Engineer: What does the surface that this binder covers look like? The target is a pentapeptide repeat-containing protein from Betaproteobacteria, and the binder is an 83-residue minibinder.
Target sequence: MTREGETFATSEDVRKALAESDEIFRYCHFETAQLEGGDSDGVFLSCTFQDFKWYWGIFNLALFVGCKFVGCTFRGTAFSGCRFVECSFTECHFLADNLGGLCSASETNTYGCSATDCVGFNELFQQTGAT
Starting binder sequence: MLSDDEKRIIIEELKELAEEVLEEIRKEKDRKKIKEILSKLRKKRDEIVDKLREMGYEDFAEEIHRLLHEAMVEGYAILVRKR

Predicted starting complex, target first:
Amino acid sequence: MTREGETFATSEDVRKALAESDEIFRYCHFETAQLEGGDSDGVFLSCTFQDFKWYWGIFNLALFVGCKFVGCTFRGTAFSGCRFVECSFTECHFLADNLGGLCSASETNTYGCSATDCVGFNELFQQTGAT
Amino acid sequence: MLSDDEKRIIIEELKELAEEVLEEIRKEKDRKKIKEILSKLRKKRDEIVDKLREMGYEDFAEEIHRLLHEAMVEGYAILVRKR
Repeated sequence: MTREGETFATSEDVRKALAESDEIFRYCHFETAQLEGGDSDGVFLSCTFQDFKWYWGIFNLALFVGCKFVGCTFRGTAFSGCRFVECSFTECHFLADNLGGLCSASETNTYGCSATDCVGFNELFQQTGAT
Repeated sequence: MLSDDEKRIIIEELKELAEEVLEEIRKEKDRKKIKEILSKLRKKRDEIVDKLREMGYEDFAEEIHRLLHEAMVEGYAILVRKR
């Protein structure tokens, strides 16, 4: 199922949207959410994540193409089998939880992505071949 | 009211549960069934964490959430490696 041009502007709306299995989001906006726990395997095409905060989240087999992440914070959040293609990250922070648990990435790739004023991006996503 | 010994026992039991779940995932070949196993673990985690917070054990609830989150992360990592 494809959802297009929608804005999810509350934590509950974002939580419900991200939890939908096998969902495709195109031109959607995920705004001003603070989430604790949960996992998502969505496909996100030309979506924007703004002021999105996720504590102990899991993106699993998620695909992001042409997405923009602005002012997002991930604490102790895992990215398993994800792909980021031509995405941009601006002022995003990838931080430890309050118990010292870091964000993690496994089997996750970034292709043609940019990061500006981010904390922890390069350490987490290990750039291909060039680092 | 939970004593320190009772908290230690809960942690040990949940660690054992996590290892049993991960072993089940390692043996399972059907990716959909693995996702179902992880969904059940997530629900159990949320129930335990919610109950502990309701009882006023915020710090312990966070510790339990972290413990089971780590197990789920490992479970998803196993799932991804079964390509």

Analyst: It is a mixed surface of strands and loops. Target Trp56, Ile58, Leu61, Ala78 and Leu99 offer greasy patches, target Glu36, Asp39, Asp41, Asp97 and Glu107 supply negative charge, and target Asn60, Ser80 and Ser106 are small and polar. The binder lays two helices on it. From helix 2, Lys35, Arg42 and Arg53 form salt bridges with target Asp41, Asp39 and Glu36. Helix 3 brings the packing, with Val73, Tyr76 and Val80 along the greasy stretch and Glu62, His65, Arg66 and His69 around target Trp56. Structures and outcomes alike are computed; nothing here was measured in an assay.

Engineer: The starting design is the first baseline, then. Begin on helix 3 with E63A. What happens?

Analyst: Predicted affinity falls, so the baseline stays. Glu63 only grazes target Leu99, and the model does not place Ala63 with confidence. So slight a contact doesn't explain the loss, and the cause stays open.

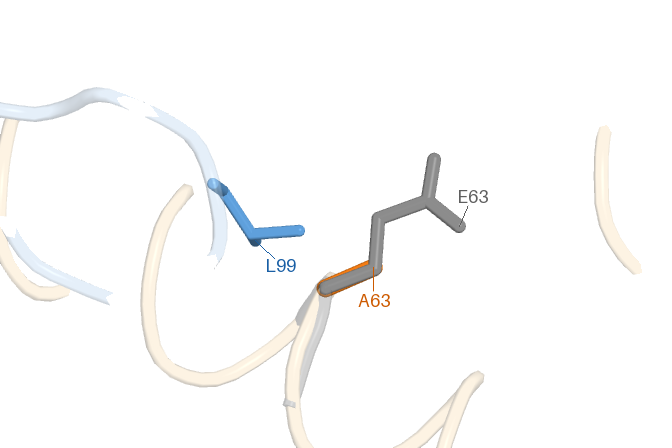
Close-up of E63A near target Leu99, with the old side chain in gray, the new one in orange and the target's residue in blue. In every panel, a dashed line is a polar contact in that particular model; the text goes by what most predictions agree on, which may be fewer bonds.

Engineer: Next to it is Arg66. What does R66N do?

Analyst: This mutant is a poorer predicted binder and is not carried forward. In the baseline, Arg66 packs on target Trp56 and Leu99, forms a salt bridge with target Asp97 and hydrogen-bonds to the backbone of target Leu99. Asparagine is shorter and uncharged, so it probably can't replace both the packing and the charge pairing, though its modelled position is uncertain.

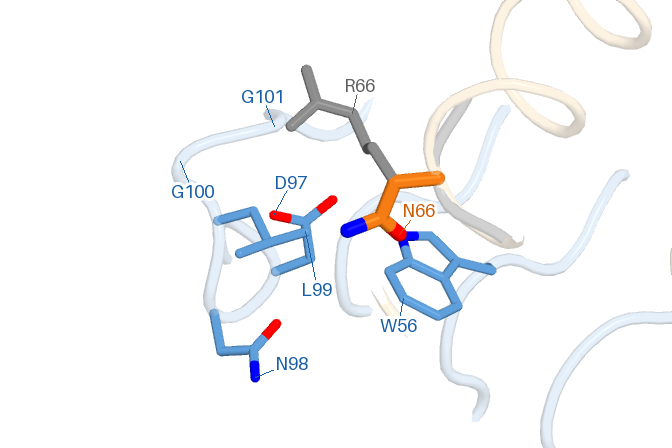
Close-up of R66N, laid onto the earlier design's pose, with target Trp56, Asp97, Asn98, Leu99, Gly100 and Gly101.

Engineer: Over on helix 2, what about R42Q?

Analyst: Predicted binding is reduced, and the baseline holds. Arg42 forms a salt bridge with target Asp39. Glutamine is polar but neutral, so the likely cost is that charge pairing. The model gives no reliable view of what Gln42 touches instead.

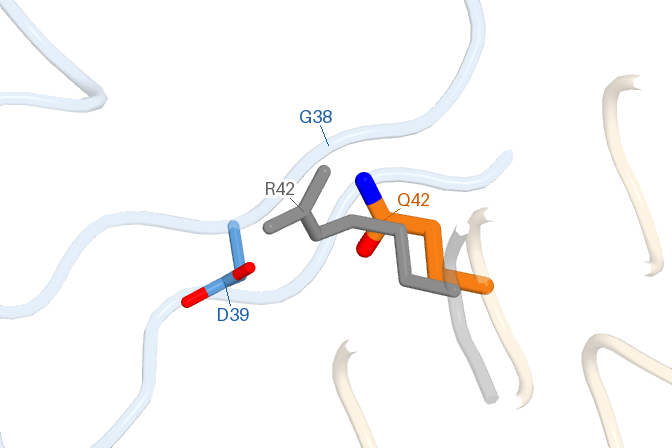
Close-up of R42Q, with target Gly38 and Asp39.

Engineer: K35R, also on helix 2, keeps the positive charge. How does it fare?

Analyst: Predicted affinity decreases here too, and the mutation is dropped. Lys35 pairs with target Asp41, and arginine could in principle do the same. Its placement is not modelled confidently, so the contacts don't say why the swap costs anything. Matching the charge is evidently not enough in the predictions.

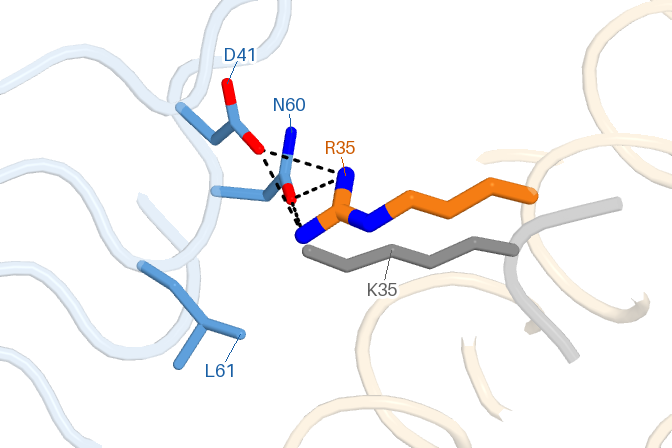
Close-up of K35R, with target Asp41, Asn60 and Leu61.

Engineer: Back to position 66, now with a greasy side chain: R66V?

Analyst: This one is expected to reduce affinity by a wide margin, so Arg66 remains. Valine can neither pair with target Asp97 nor hydrogen-bond through its side chain to the backbone of target Leu99. Losing all polar character beside an acid is a plausible reason for the large drop, although Val66 has no dependable modelled position.

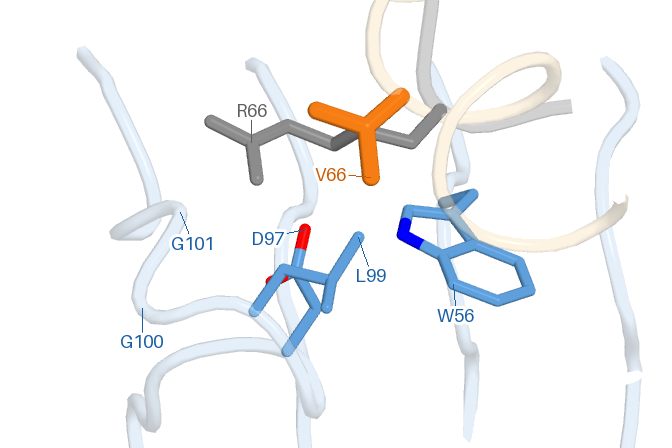
Close-up of R66V, with target Trp56, Asp97, Leu99, Gly100 and Gly101.

Engineer: Further along helix 3 is Tyr76. What does Y76R do?

Analyst: Predicted binding drops sharply, and the baseline is unchanged. Tyr76 packs on target Asp39, Ile58 and Asn60 and also hydrogen-bonds to target Asp39. Arginine has no aromatic ring to lay against target Ile58, which may outweigh any attraction to the nearby acid. Its actual contacts can't be read with confidence.

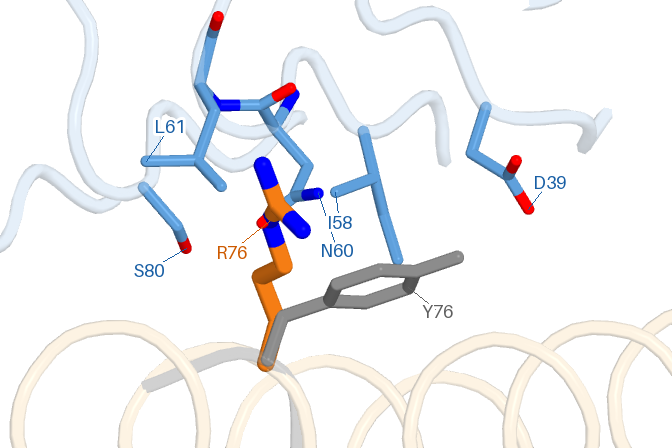
Close-up of Y76R, laid onto the earlier design's pose, with target Asp39, Ile58, Asn60, Leu61 and Ser80.

Engineer: Now a small change on helix 3: E62D, one acid for another.

Analyst: Predicted affinity rises by a large step, and this mutant becomes the baseline. Glu62 packs on target Trp56. Asp62 keeps that packing and adds a hydrogen bond to target Asn98, while binder His69 gains one to the backbone of target Trp56. The shorter acid may simply suit this spot better. It does sit near target Glu36, a like charge that should be unfavorable, so the gain comes in spite of that.

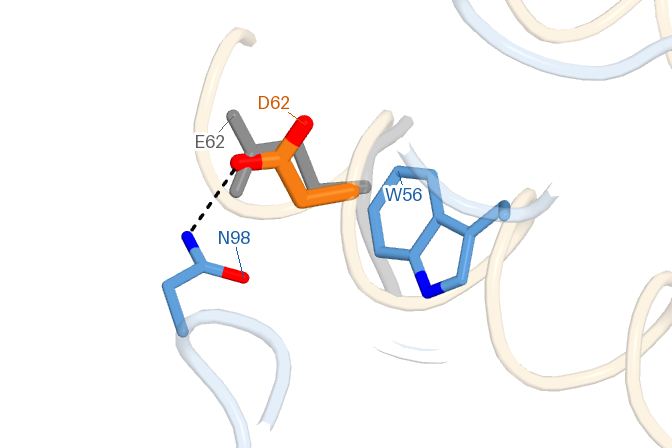
Close-up of E62D, with target Trp56 and Asn98.

Engineer: From that baseline, try R42K/D62S, which touches both helices.

Analyst: The double mutant is a much poorer predicted binder, so Arg42 and Asp62 stay. Arg42 has its salt bridge with target Asp39, and Asp62 has its packing on target Trp56 and its hydrogen bond to target Asn98. Neither new side chain is placed confidently. Serine gives up the acid's charge, which may matter, but the two mutations came together and the loss can't be assigned to either.

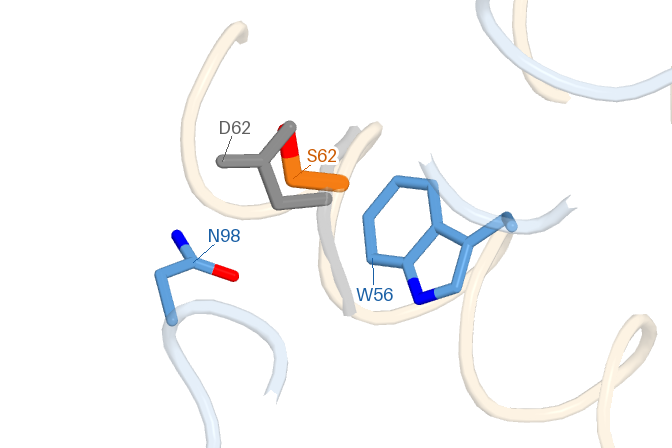
Close-up of D62S, with target Trp56 and Asn98.

Engineer: And V73A/V80I, two greasy positions on helix 3?

Analyst: Predicted affinity falls a long way, and the pair is rejected. Val73 packs on target Ile58 and Ala78, whereas Ala73 makes only faint contact there and with target Ser80. Ile80 keeps every contact Val80 had, with target Leu61, Ser80, Gly81 and Glu107. The visible loss is therefore at position 73, where alanine is probably too small, but without the single mutants that remains a suspicion.

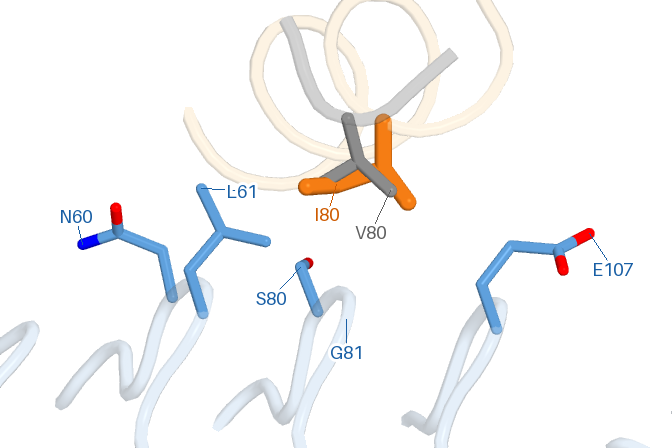
Close-up of V80I, with target Asn60, Leu61, Ser80, Gly81 and Glu107.

Engineer: What about helix 1? Take L14A.

Analyst: Predicted binding is essentially unchanged, and the baseline stays as it is. Neither Leu14 nor Ala14 has a lasting contact with the target, which fits the flat result.

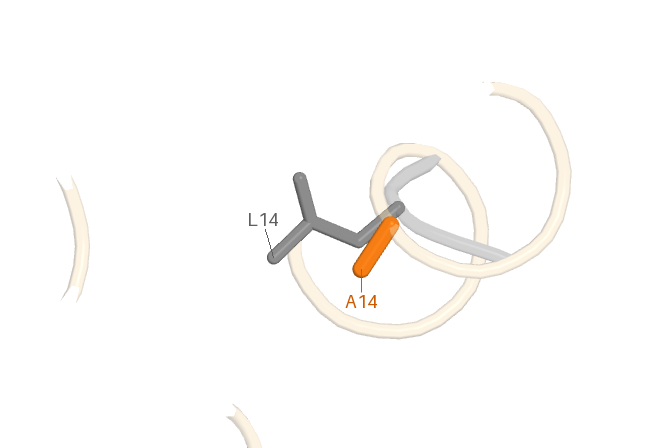
Close-up of L14A, with no target residue near enough to be drawn.

Engineer: Return to the region around target Trp56 with H65M/R66H.

Analyst: This pair is a better predicted binder, and both mutations enter the baseline. His65 packs on target Glu36 and Trp56 and hydrogen-bonds to target Glu36; Met65 gives up the hydrogen bond but keeps the packing. Arg66 packs on target Trp56 and Leu99 and bonds to the backbone of target Leu99. His66 keeps the packing on target Leu99 and hydrogen-bonds to target Asp97. Histidine perhaps works where asparagine and valine do not because it is both polar and aromatic. Binder Arg81 also comes to pack on target Glu107, and the predictions don't separate the two mutations.

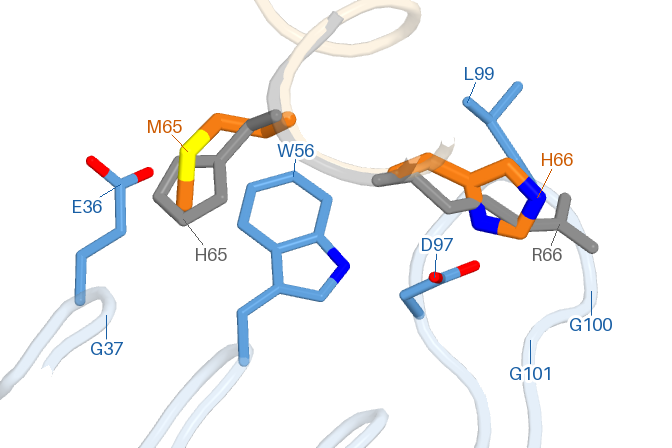
Close-up of H65M/R66H, with target Glu36, Gly37, Trp56, Asp97, Leu99, Gly100 and Gly101.

Engineer: Next, A77N on the same helix.

Analyst: Predicted affinity increases again, and Asn77 joins the baseline. Ala77 makes only marginal contact with target Ser80 and Ser106. Asn77 forms a hydrogen bond to target Ser80, and a polar side chain facing a serine is a likely source of the gain.

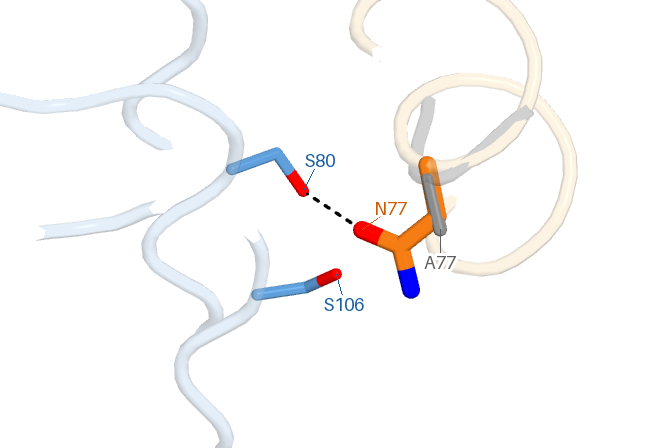
Close-up of A77N, with target Ser80 and Ser106.

Engineer: If polar helps there, does V80S help at binder position 80?

Analyst: No, it is expected to reduce affinity, and Val80 stays. Val80 packs on target Leu61, Ser80, Gly81 and Glu107. Ser80 of the binder gains hydrogen bonds to target Asn60 and Ser80 but packs only on target Glu107. The new polar contacts apparently don't repay the lost greasy packing, notably on target Leu61.

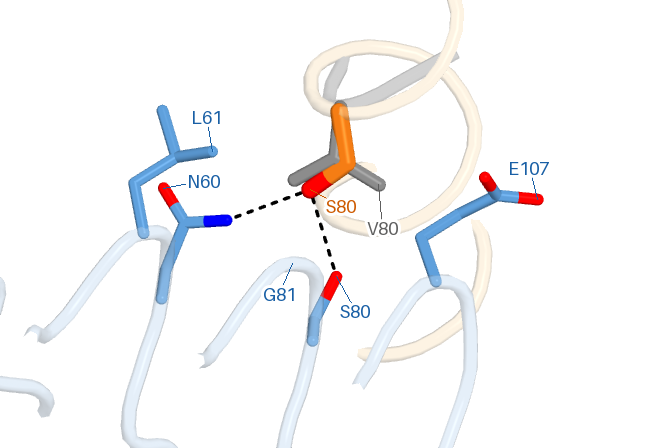
Close-up of V80S, with target Asn60, Leu61, Ser80, Gly81 and Glu107.

Engineer: Then Y76I/R81L, which makes two helix 3 positions greasier.

Analyst: Predicted binding is reduced severely, and the baseline stands. Ile76 still packs on target Ile58 and Asn60 but loses the hydrogen bond to target Asp39 and the packing on it. Leu81 still packs on target Glu107 but loses Arg81's hydrogen bond to target Ser106. Binder Arg83 picks up packing on target Leu61, evidently too little to compensate. Both mutations remove polar contacts, a likely cause, though their shares are unknown.

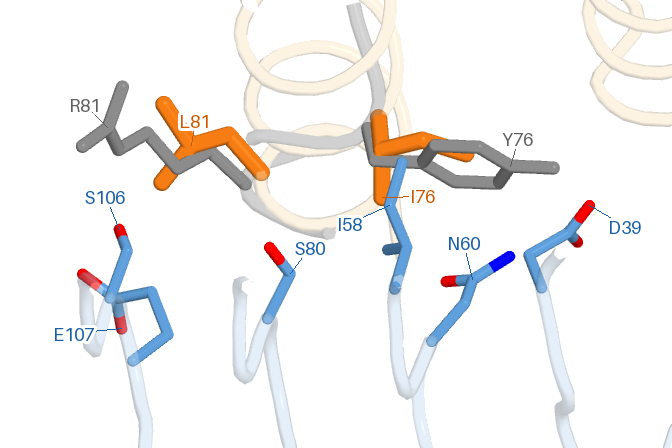
Close-up of Y76I/R81L, with target Asp39, Ile58, Asn60, Ser80, Ser106 and Glu107.

Engineer: Now E54G/R83Q, at helix 2 and the tail end of the chain.

Analyst: No real change in predicted affinity, so the baseline is kept. None of the four side chains, old or new, holds a steady contact with the target, so there is little at the interface to gain or lose.

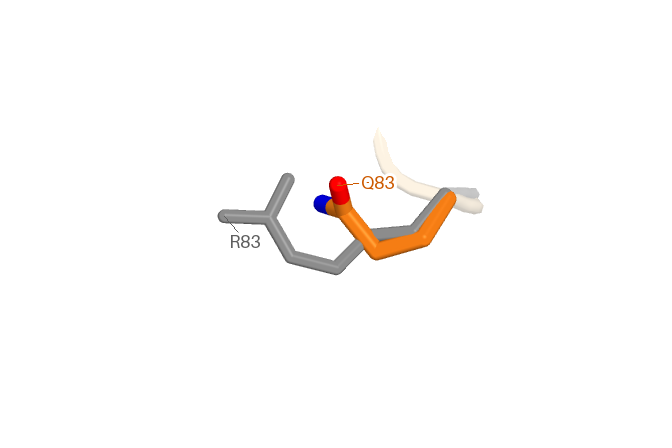
Close-up of R83Q, with no target residue near enough to be drawn.

Engineer: And R83Q by itself?

Analyst: It too leaves predicted binding about where it was, and the baseline is retained. Arg83 and Gln83 both lack a steady target contact, so swapping a charged side chain for a neutral one has no evident effect.

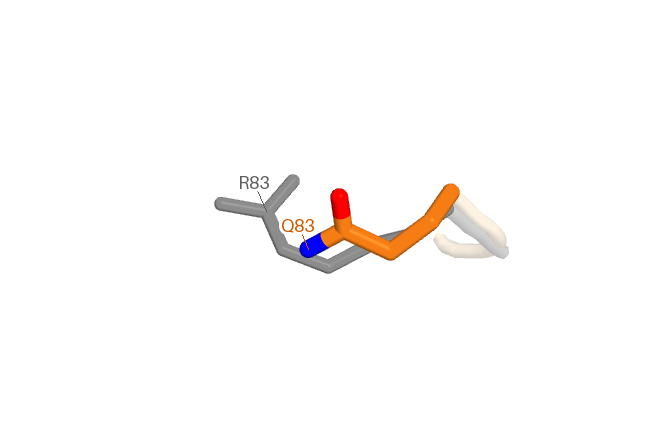
Close-up of R83Q alone, with no target residue near enough to be drawn.

Engineer: So which design ends up best?

Analyst: The one carrying E62D, H65M, R66H and A77N, a far better predicted binder than the starting design, with a confidently modelled interface.
Final binder sequence: MLSDDEKRIIIEELKELAEEVLEEIRKEKDRKKIKEILSKLRKKRDEIVDKLREMGYEDFADEIMHLLHEAMVEGYNILVRKR

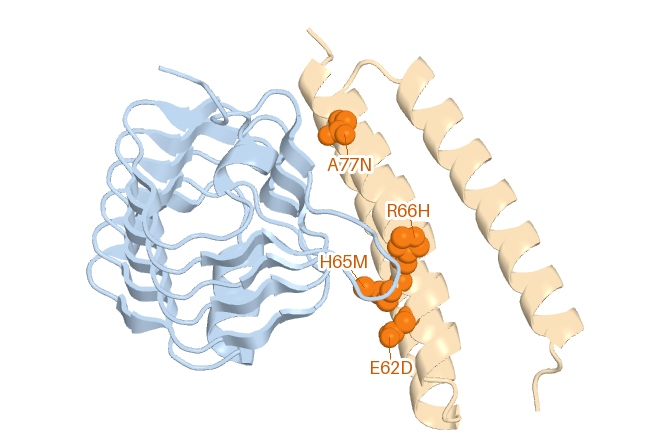
The whole final complex, with the target in pale blue, the binder in pale orange and the side chains that differ from the start as orange spheres.

Engineer: What does this target want from a binder?

Analyst: The predictions favor positive charge on helix 2 facing the target's acids. Arg42 opposite target Asp39 should not be neutralized, and Lys35 opposite target Asp41 does better than arginine. Arg53 pairs with target Glu36 but was never varied.

On helix 3, they favor a greasy spine. Val80 should stay greasy to cover target Leu61, and Val73 probably needs its bulk over target Ile58 and Ala78. Tyr76 combines packing on target Ile58 with a hydrogen bond to target Asp39; arginine is much worse there, and isoleucine did badly in a pair.

Around target Trp56, a short acid at 62 is favored, though its hydrogen bond to target Asn98 is absent from the final model. Met65 and His66 are favored as a pair. Position 66 seems to need a side chain that is polar yet able to pack, since asparagine and valine both lose. Asn77 suits target Ser80.

Avoid trading packing for polarity at 80, or stripping polar groups beside the target's acids. Positions 14 and 83, which lack steady contact, look tolerant, but Glu63 is a caution: it barely meets the target, yet alanine there still costs predicted affinity.